Interviewer: The target is an HTH cro/C1-type domain-containing protein from Eubacteriales.

Target sequence: MQYMFADNIKQFKEKNNLTFRELAKTLKVSYAILEQLVNKKREKARLDIICRVAEGLDVEIDDLLFTNIYSN

Starting binder: NSEEEERRKRELLRRIARFFISRGIEAVVDGNQLVLRSSPSARKILSEYFKEAPESGEVEVAVRDGKIYLIMSEEQMRKLLKFLERIERQ

Co-folded model of the target and the binder:
């Protein structure tokens, strides 16, 4: 099973060597929400959070939701 | 009253599902959520709607195992349906 939105956030965090606190500052989303998403404690996300993540990662919403942006 | 509200929500979701089904996209209503097969056309329609959706905090989205899961308030269901009806006329 692959969780595209959460996996894309996780890979961005890992590739940029960020803590959750640094990631939260970068994406303008609380670290509690980001931790819940990355650690698969929530499957669904509010669309406003999705929009903020897309803006912070500088990607399109449809790529963020539906593709594995950082796959090799 | 609660029963009437649930009936209204289900009817709205059925109308939304009918739009997708009419375009060859598998869609089902599962409780309070709409479940779509994640086809290129479904993704395109939804991403265009997401760009137009004000107050987007009332929509929750998950994508897994080739399916898109949407939970929406009644208000957001009406907005999506209005959007779909608009593109149907184009």
């Amino acid at each position: 099973m692959q969780y595209m939105f959460a996996d894309n956030i996780k890979q961005f965090k890992e590739k940029n060597n960020l803590t959750f606190r640094e990631l939260a500052k970068t994406l303008k989303v609380s670290y509690a929400i980001l931790e819940q998403l990355v650690n698969k404690k929530r499957e669904k996300a509010r669309l406003d959070i999705i929009c903020r993540v897309a803006e912070g990662l500088d990607v399109e919403i449809d790529d963020l939701l539906f593709t594995n942006i950082y796959s090799n | 009253n609660s029963e009437e509200e649930e009936r209204r929500k289900r009817e709205l979701l059925r109308r939304i599902a009918r739009f997708f089904i009419s375009r060859g996209i598998e869609a089902v209503v599962d409780g309070n959520q709409l479940v779509l097969r994640s086809s290129p056309s479904a993704r395109k329609i939804l991403s265009e709607y997401f760009k137009e959706a004000p107050e987007s905090g009332e929509v929750e989205v998950a994508v897994r195992d080739g399916k898109i899961y949407l939970i929406m308030s009644e208000e957001q269901m009406r907005k999506l349906l209005k959007f779909l009806e608009r593109i149907e006329r184009q």

All structures and effects on binding here are computed predictions, not measurements.

The first trial combines S38A, R43E, K51R and V61E. What happens?

Designer: The variant is predicted to bind more weakly, with no reliable pose. The binder's Val61, in strand 3, originally shares a backbone hydrogen bond with target Ala45 and rests against Ile50. Glutamate may put a charge in a greasy spot, though any of the four swaps could contribute.

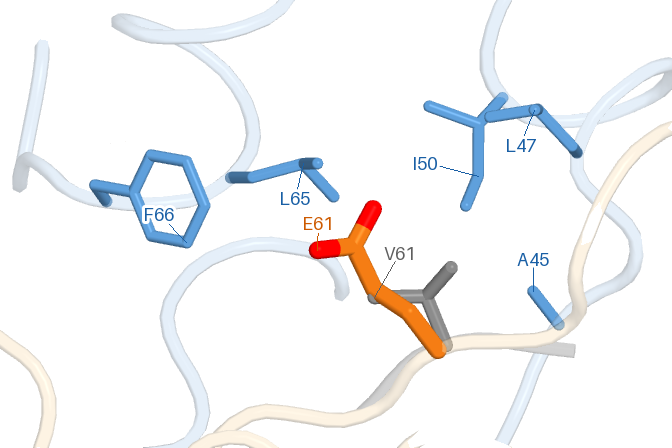
V61E overlaid on the earlier pose near target Ala45 and Ile50, with the old side chain gray, the new one orange and target residues blue. Each close-up shows one of several predicted models, with close polar atoms joined by dashes; some don't hold up in repeat predictions, and the text doesn't count them.

Interviewer: What about G57N with Y69Q?

Designer: They are expected to hurt, and the placement becomes uncertain. The binder's loop residue Gly57 only grazes target Arg46 and Asp48, and Tyr69 in strand 4 grazes Lys44. Such light contacts don't explain the loss.

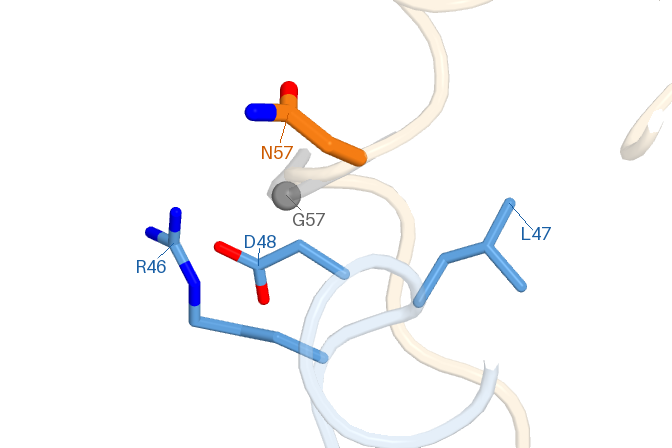
G57N beside target Arg46, Leu47 and Asp48.

Interviewer: And F50I with V61A?

Designer: The modelled interface deteriorates, leaving no dependable pose. In the baseline, the binder's Phe50 in helix 2 lies against target Leu47 and Leu65, while Val61 covers Ile50. Both replacements are smaller and may leave this hydrophobic patch underfilled.

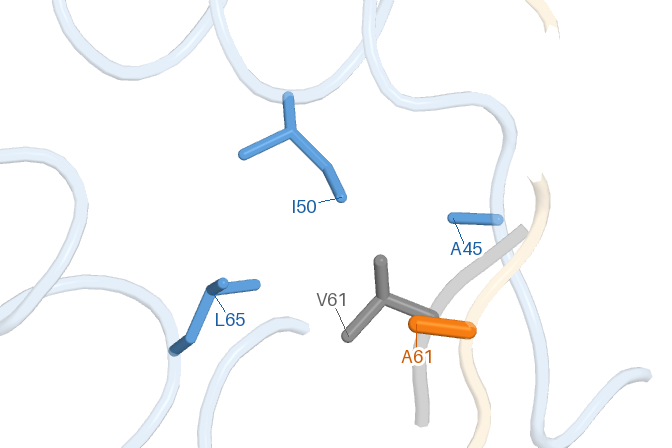
V61A near target Ala45, Ile50 and Leu65.

Interviewer: Next come S39V and R64K.

Designer: This pair is expected to help and becomes the baseline. In strand 3, Lys64 keeps the arginine's positive charge, its salt bridge to target Glu43 and its contact with Met1. Binder loop position 39 has no consistent contact either way, so the source of the gain is unclear.

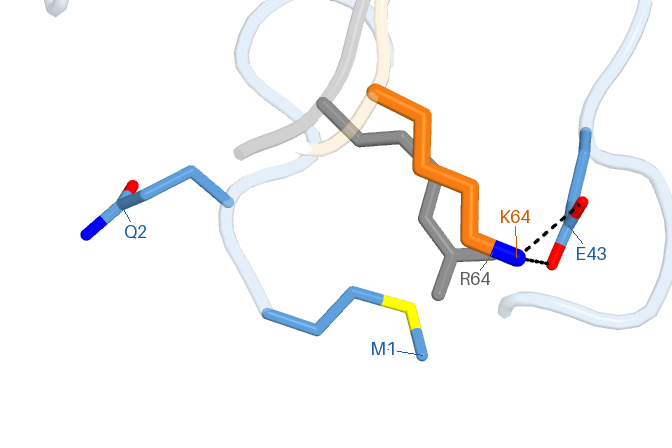
R64K with target Met1, Gln2 and Glu43.

Interviewer: How do F50W, K51Q, P54F and A62E fare?

Designer: Predicted binding is far weaker, with no settled pose. Tryptophan may be too bulky where the binder's Phe50 meets target Leu47 and Leu65. But the trial also changes Ala62, which sits against target Lys44, and two lightly touching residues, so the blame can't be assigned.

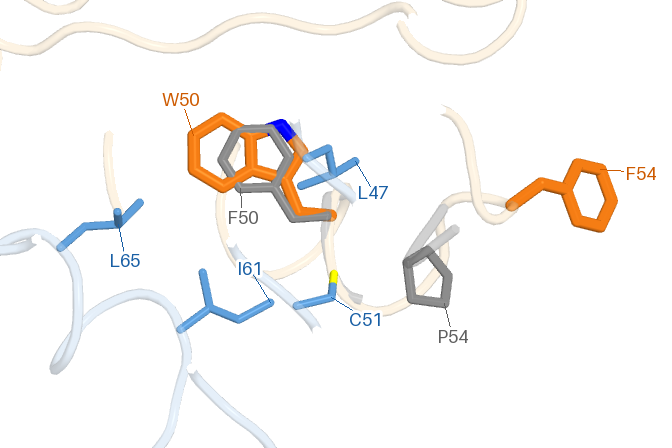
F50W and P54F near target Leu47, Cys51, Ile61 and Leu65.

Interviewer: What do S38Y and E55Y do?

Designer: The modelled interface deteriorates and the pose is uncertain. The binder's loop residues Ser38 and Glu55 just brush target Phe66 and Asp48, respectively. Large rings might crowd these edges.

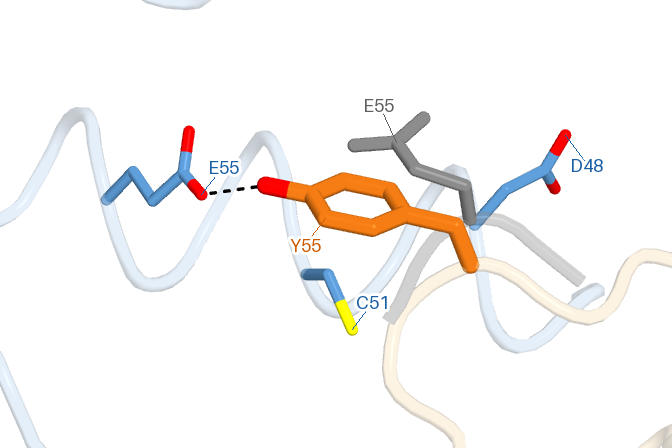
E55Y near target Asp48, Cys51 and Glu55.

Interviewer: And Y49F with P54R?

Designer: This design is predicted to bind far more tightly, and both swaps carry forward. The binder's Pro54 only skims target Leu47, Asp48 and Cys51, whereas arginine reaches from that loop to form a salt bridge with the target's Glu55. That is a plausible cause, though Phe49 in helix 2, which like the tyrosine makes no lasting contact, could help indirectly.

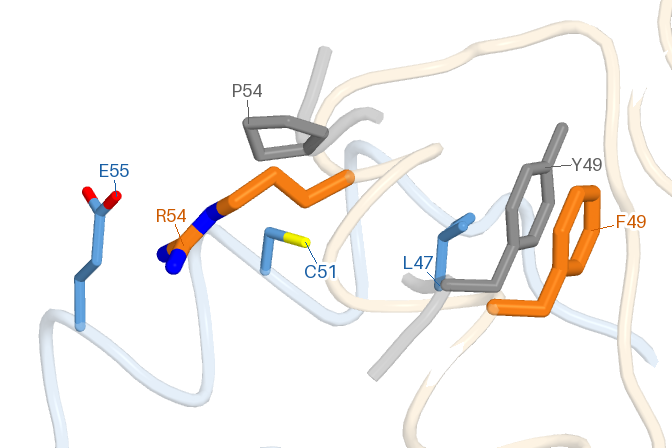
P54R and Y49F with target Leu47, Cys51 and Glu55.

Interviewer: Now R43I, R54S, E55S and E60Y.

Designer: They are expected to hurt badly. The binder's Ser54 touches target Cys51 but loses the salt bridge, and Tyr60 in strand 3 keeps target Arg46 but gives up Ala45. Binder Phe50 also loses its contact with Leu65, and Lys64 its packing against Glu43. Ile43 in helix 2 adds target Met1 and Asp62 to its Phe66 contact, apparently without making up for this.

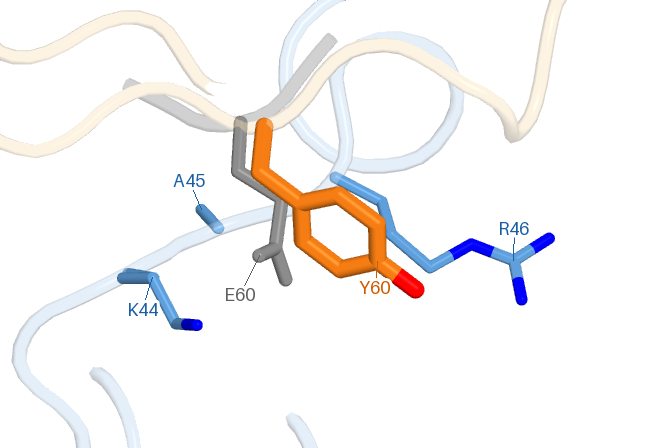
E60Y beside target Lys44, Ala45 and Arg46.

Interviewer: What about E55G and Y69I?

Designer: Predicted binding is about the same, so the baseline stays. Binder position 55 grazes target Asp48 and Cys51 with or without a side chain, and position 69 now has no regular contact. Neither side chain seems essential.

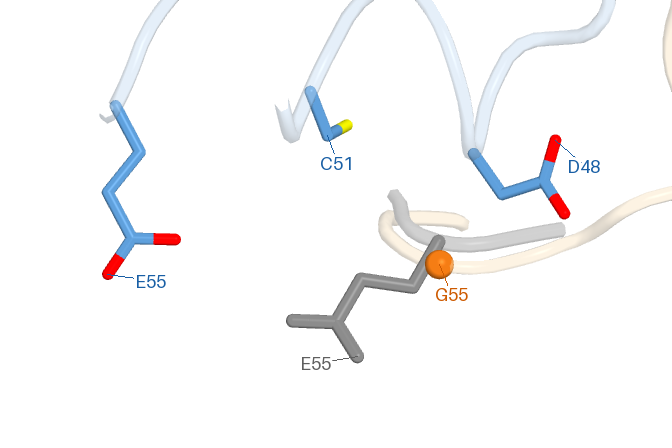
E55G near target Asp48, Cys51 and Glu55.

Interviewer: And A53W with D65M, both in loops?

Designer: Weaker binding is predicted. The binder's Met65 gains a backbone hydrogen bond to target Gln2, where aspartate only brushes Met1. Trp53, for all its bulk, touches target Leu47 as lightly as alanine does. The contacts don't account for the decline.

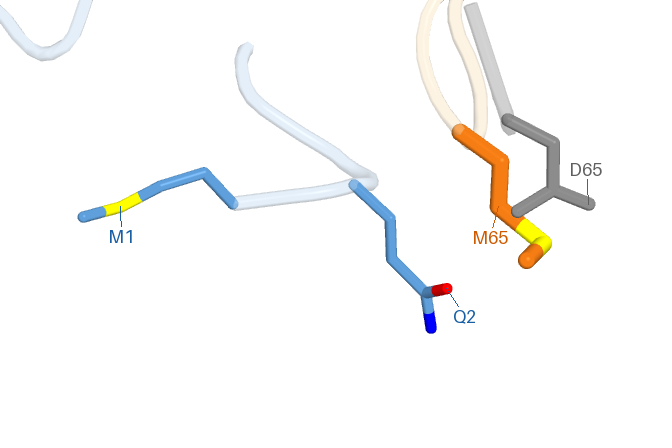
D65M beside target Met1 and Gln2.

Interviewer: How about R43K and E60K?

Designer: The modelled interface deteriorates. The contacts persist, binder position 43 with target Phe66 and position 60 with Ala45 and Arg46. Lys60 brings positive charge to a stretch rich in arginine and lysine, so repulsion is plausible, but R43K may contribute too.

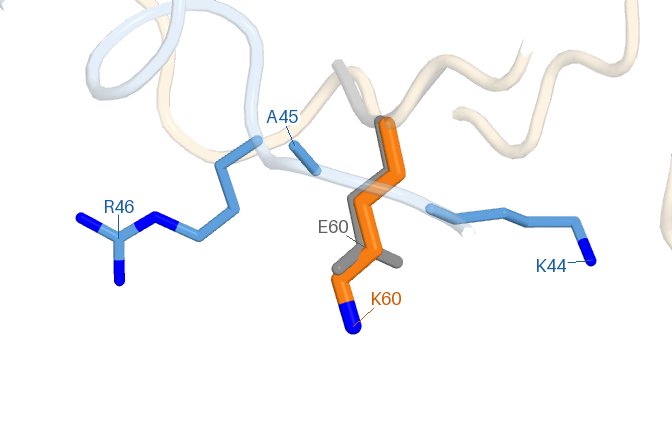
E60K beside target Lys44, Ala45 and Arg46.

Interviewer: Next are R54L, E60A, K64R and D65S.

Designer: The variant is predicted to bind far more weakly and has no trustworthy pose. Leucine cannot make the binder's Arg54 salt bridge to target Glu55, and alanine removes the acid beside target Arg46. Either could matter, as could reverting Lys64 or changing Asp65 near target Met1.

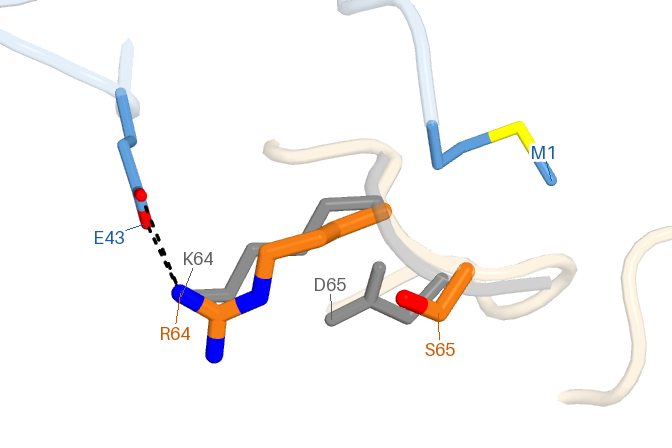
K64R and D65S near target Met1 and Glu43.

Interviewer: What of R43I, V59I, V61R and D65E?

Designer: The modelled interface deteriorates sharply, and no clear pose emerges. In the baseline, the binder's Val59 and Val61 pair their backbones with target Leu47 and Ala45. A long, charged arginine probably suits the spot against target Ile50 poorly, although it is only one of four swaps.

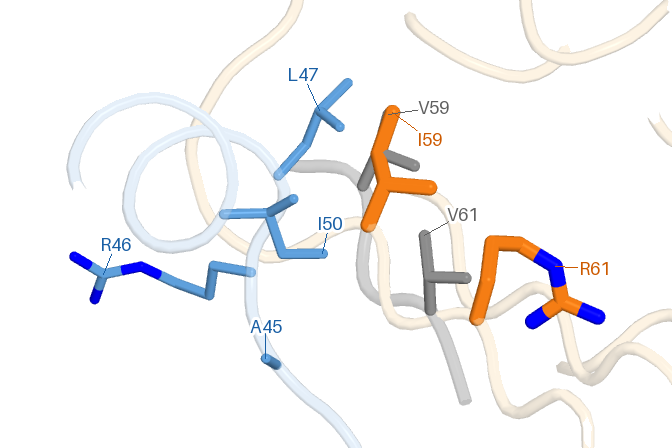
V61R and V59I overlaid on the earlier pose near target Ala45, Arg46, Leu47 and Ile50.

Interviewer: And R18A, A53N, G57S and Q76A?

Designer: They are expected to help, and all enter the baseline. The binder's Ser57 settles against target Arg46, which glycine only grazes, and the updated design has a backbone hydrogen bond from Ser56 to target Asp48. Asn53 still just brushes target Leu47, and the two helical alanines make no stable contact. A better-seated loop may explain the gain, but no swap is isolated.

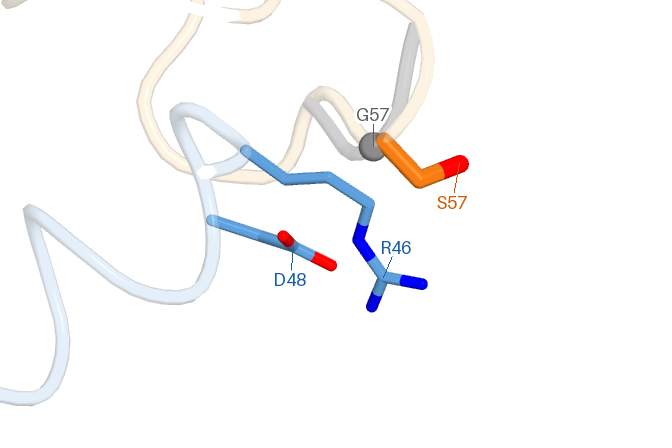
G57S with target Arg46 and Asp48.

Interviewer: What do A62Q and V63M do in strand 3?

Designer: The modelled interface is about as good as before, and neither is kept. The binder's Gln62 retains target Lys44 and adds a hydrogen bond to Glu43, while Met63 reaches target Leu65 as well as Phe66. Extra contacts need not mean tighter predicted binding.

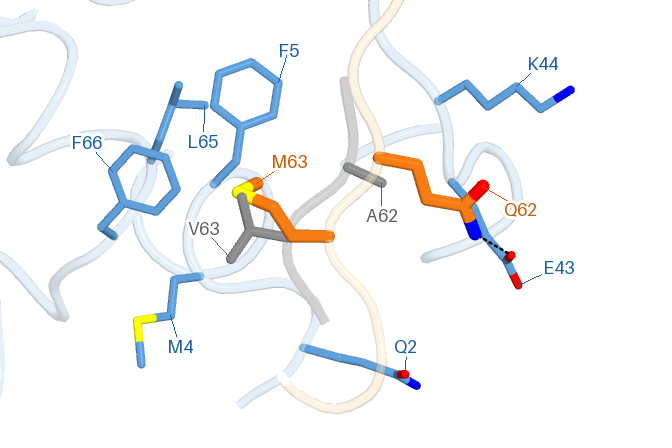
V63M and A62Q near target Glu43, Lys44, Leu65 and Phe66.

Interviewer: Then S38N, F50Y, S56T and V59M?

Designer: Much weaker binding is predicted. The binder's Tyr50 keeps target Leu47 and Ile61 but loses Leu65, while Asn38 presses closer to Phe66. Thr56 and Met59 retain their backbone bonds to target Asp48 and Leu47. These changes don't readily explain so large a drop.

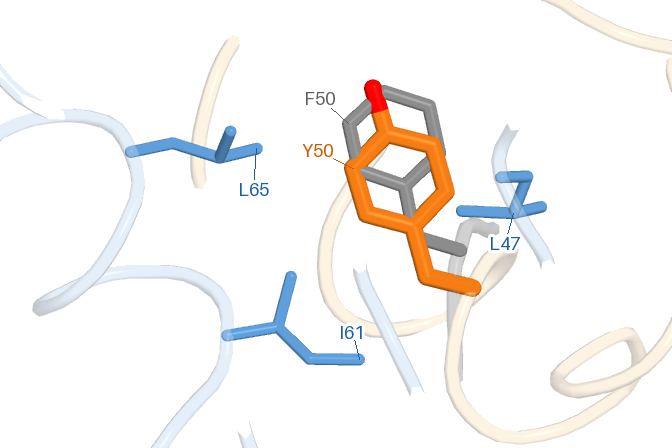
F50Y with target Leu47, Ile61 and Leu65.

Interviewer: What if F50Y comes with I71L instead?

Designer: Predicted binding is essentially unchanged, and the baseline stands. The binder's Tyr50 again loses target Leu65, and Leu71 in strand 4 lies against Lys44 as isoleucine does. Elsewhere, binder Gln33 gains a hydrogen bond to Lys44, Ser38 meets Phe66 and Arg43 meets Asp62. These may compensate, but tyrosine alone probably doesn't explain the previous drop.

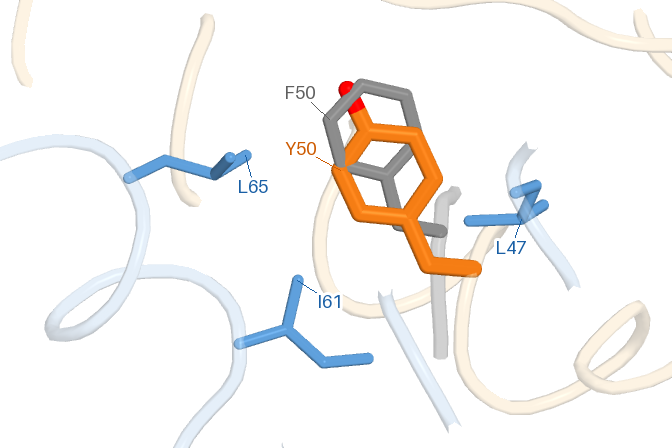
F50Y near target Leu47, Ile61 and Leu65.

Interviewer: And E60T with V63I?

Designer: They are expected to make little difference and aren't adopted. The binder's Thr60 contacts target Lys44 instead of Ala45 and Arg46, while Ile63 adds Leu65 to its Phe66 contact. So an acid at binder position 60 is dispensable, at least in this pairing.

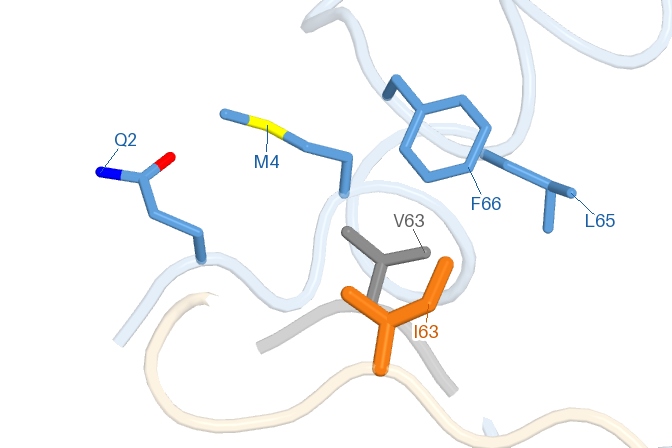
V63I near target Gln2, Met4, Leu65 and Phe66.

Interviewer: Which design comes out best?

Designer: The one carrying R18A, S39V, Y49F, A53N, P54R, G57S, R64K and Q76A. It is predicted to bind far more tightly than the start, with a confidently modelled interface.

Final binder: NSEEEERRKRELLRRIAAFFISRGIEAVVDGNQLVLRSVPSARKILSEFFKENRESSEVEVAVKDGKIYLIMSEEAMRKLLKFLERIERQ

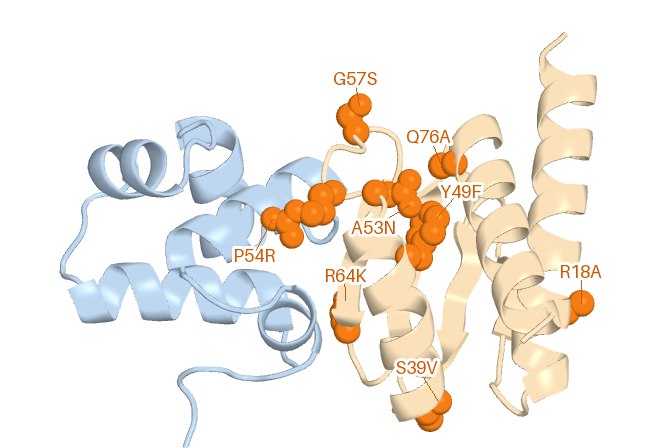
The whole final complex, with the target pale blue, the binder pale orange and side chains that differ from the start as orange spheres.

Interviewer: What does this target want from a binder?

Designer: The predictions favor backbone pairing, from binder positions 56, 59 and 61 to target Asp48, Leu47 and Ala45, supported by hydrophobic packing. That means valines at 59 and 61 against target Leu47 and Ile50, and phenylalanine at 50 against Leu47, Ile61 and Leu65, though tyrosine can be tolerated. Binder Val63, Ile68 and Arg43 cover target Phe66, with room for isoleucine or methionine at 63, while Ala62 and Ile71 meet target Lys44.

Around that core, they favor binder Lys64 bridging to target Glu43, a small serine at 57 against Arg46, and glutamate or threonine at 60. Arg54 arrives with the largest gain, although in the final model it rests on target Cys51 and its salt bridge is no longer evident.

Since the evidence comes from combined swaps, the cautions are tentative: avoid charge or a smaller side chain at binder position 61, isoleucine or tryptophan at 50, positive charge at 60, replacing Arg54, and large aromatic rings in the loops.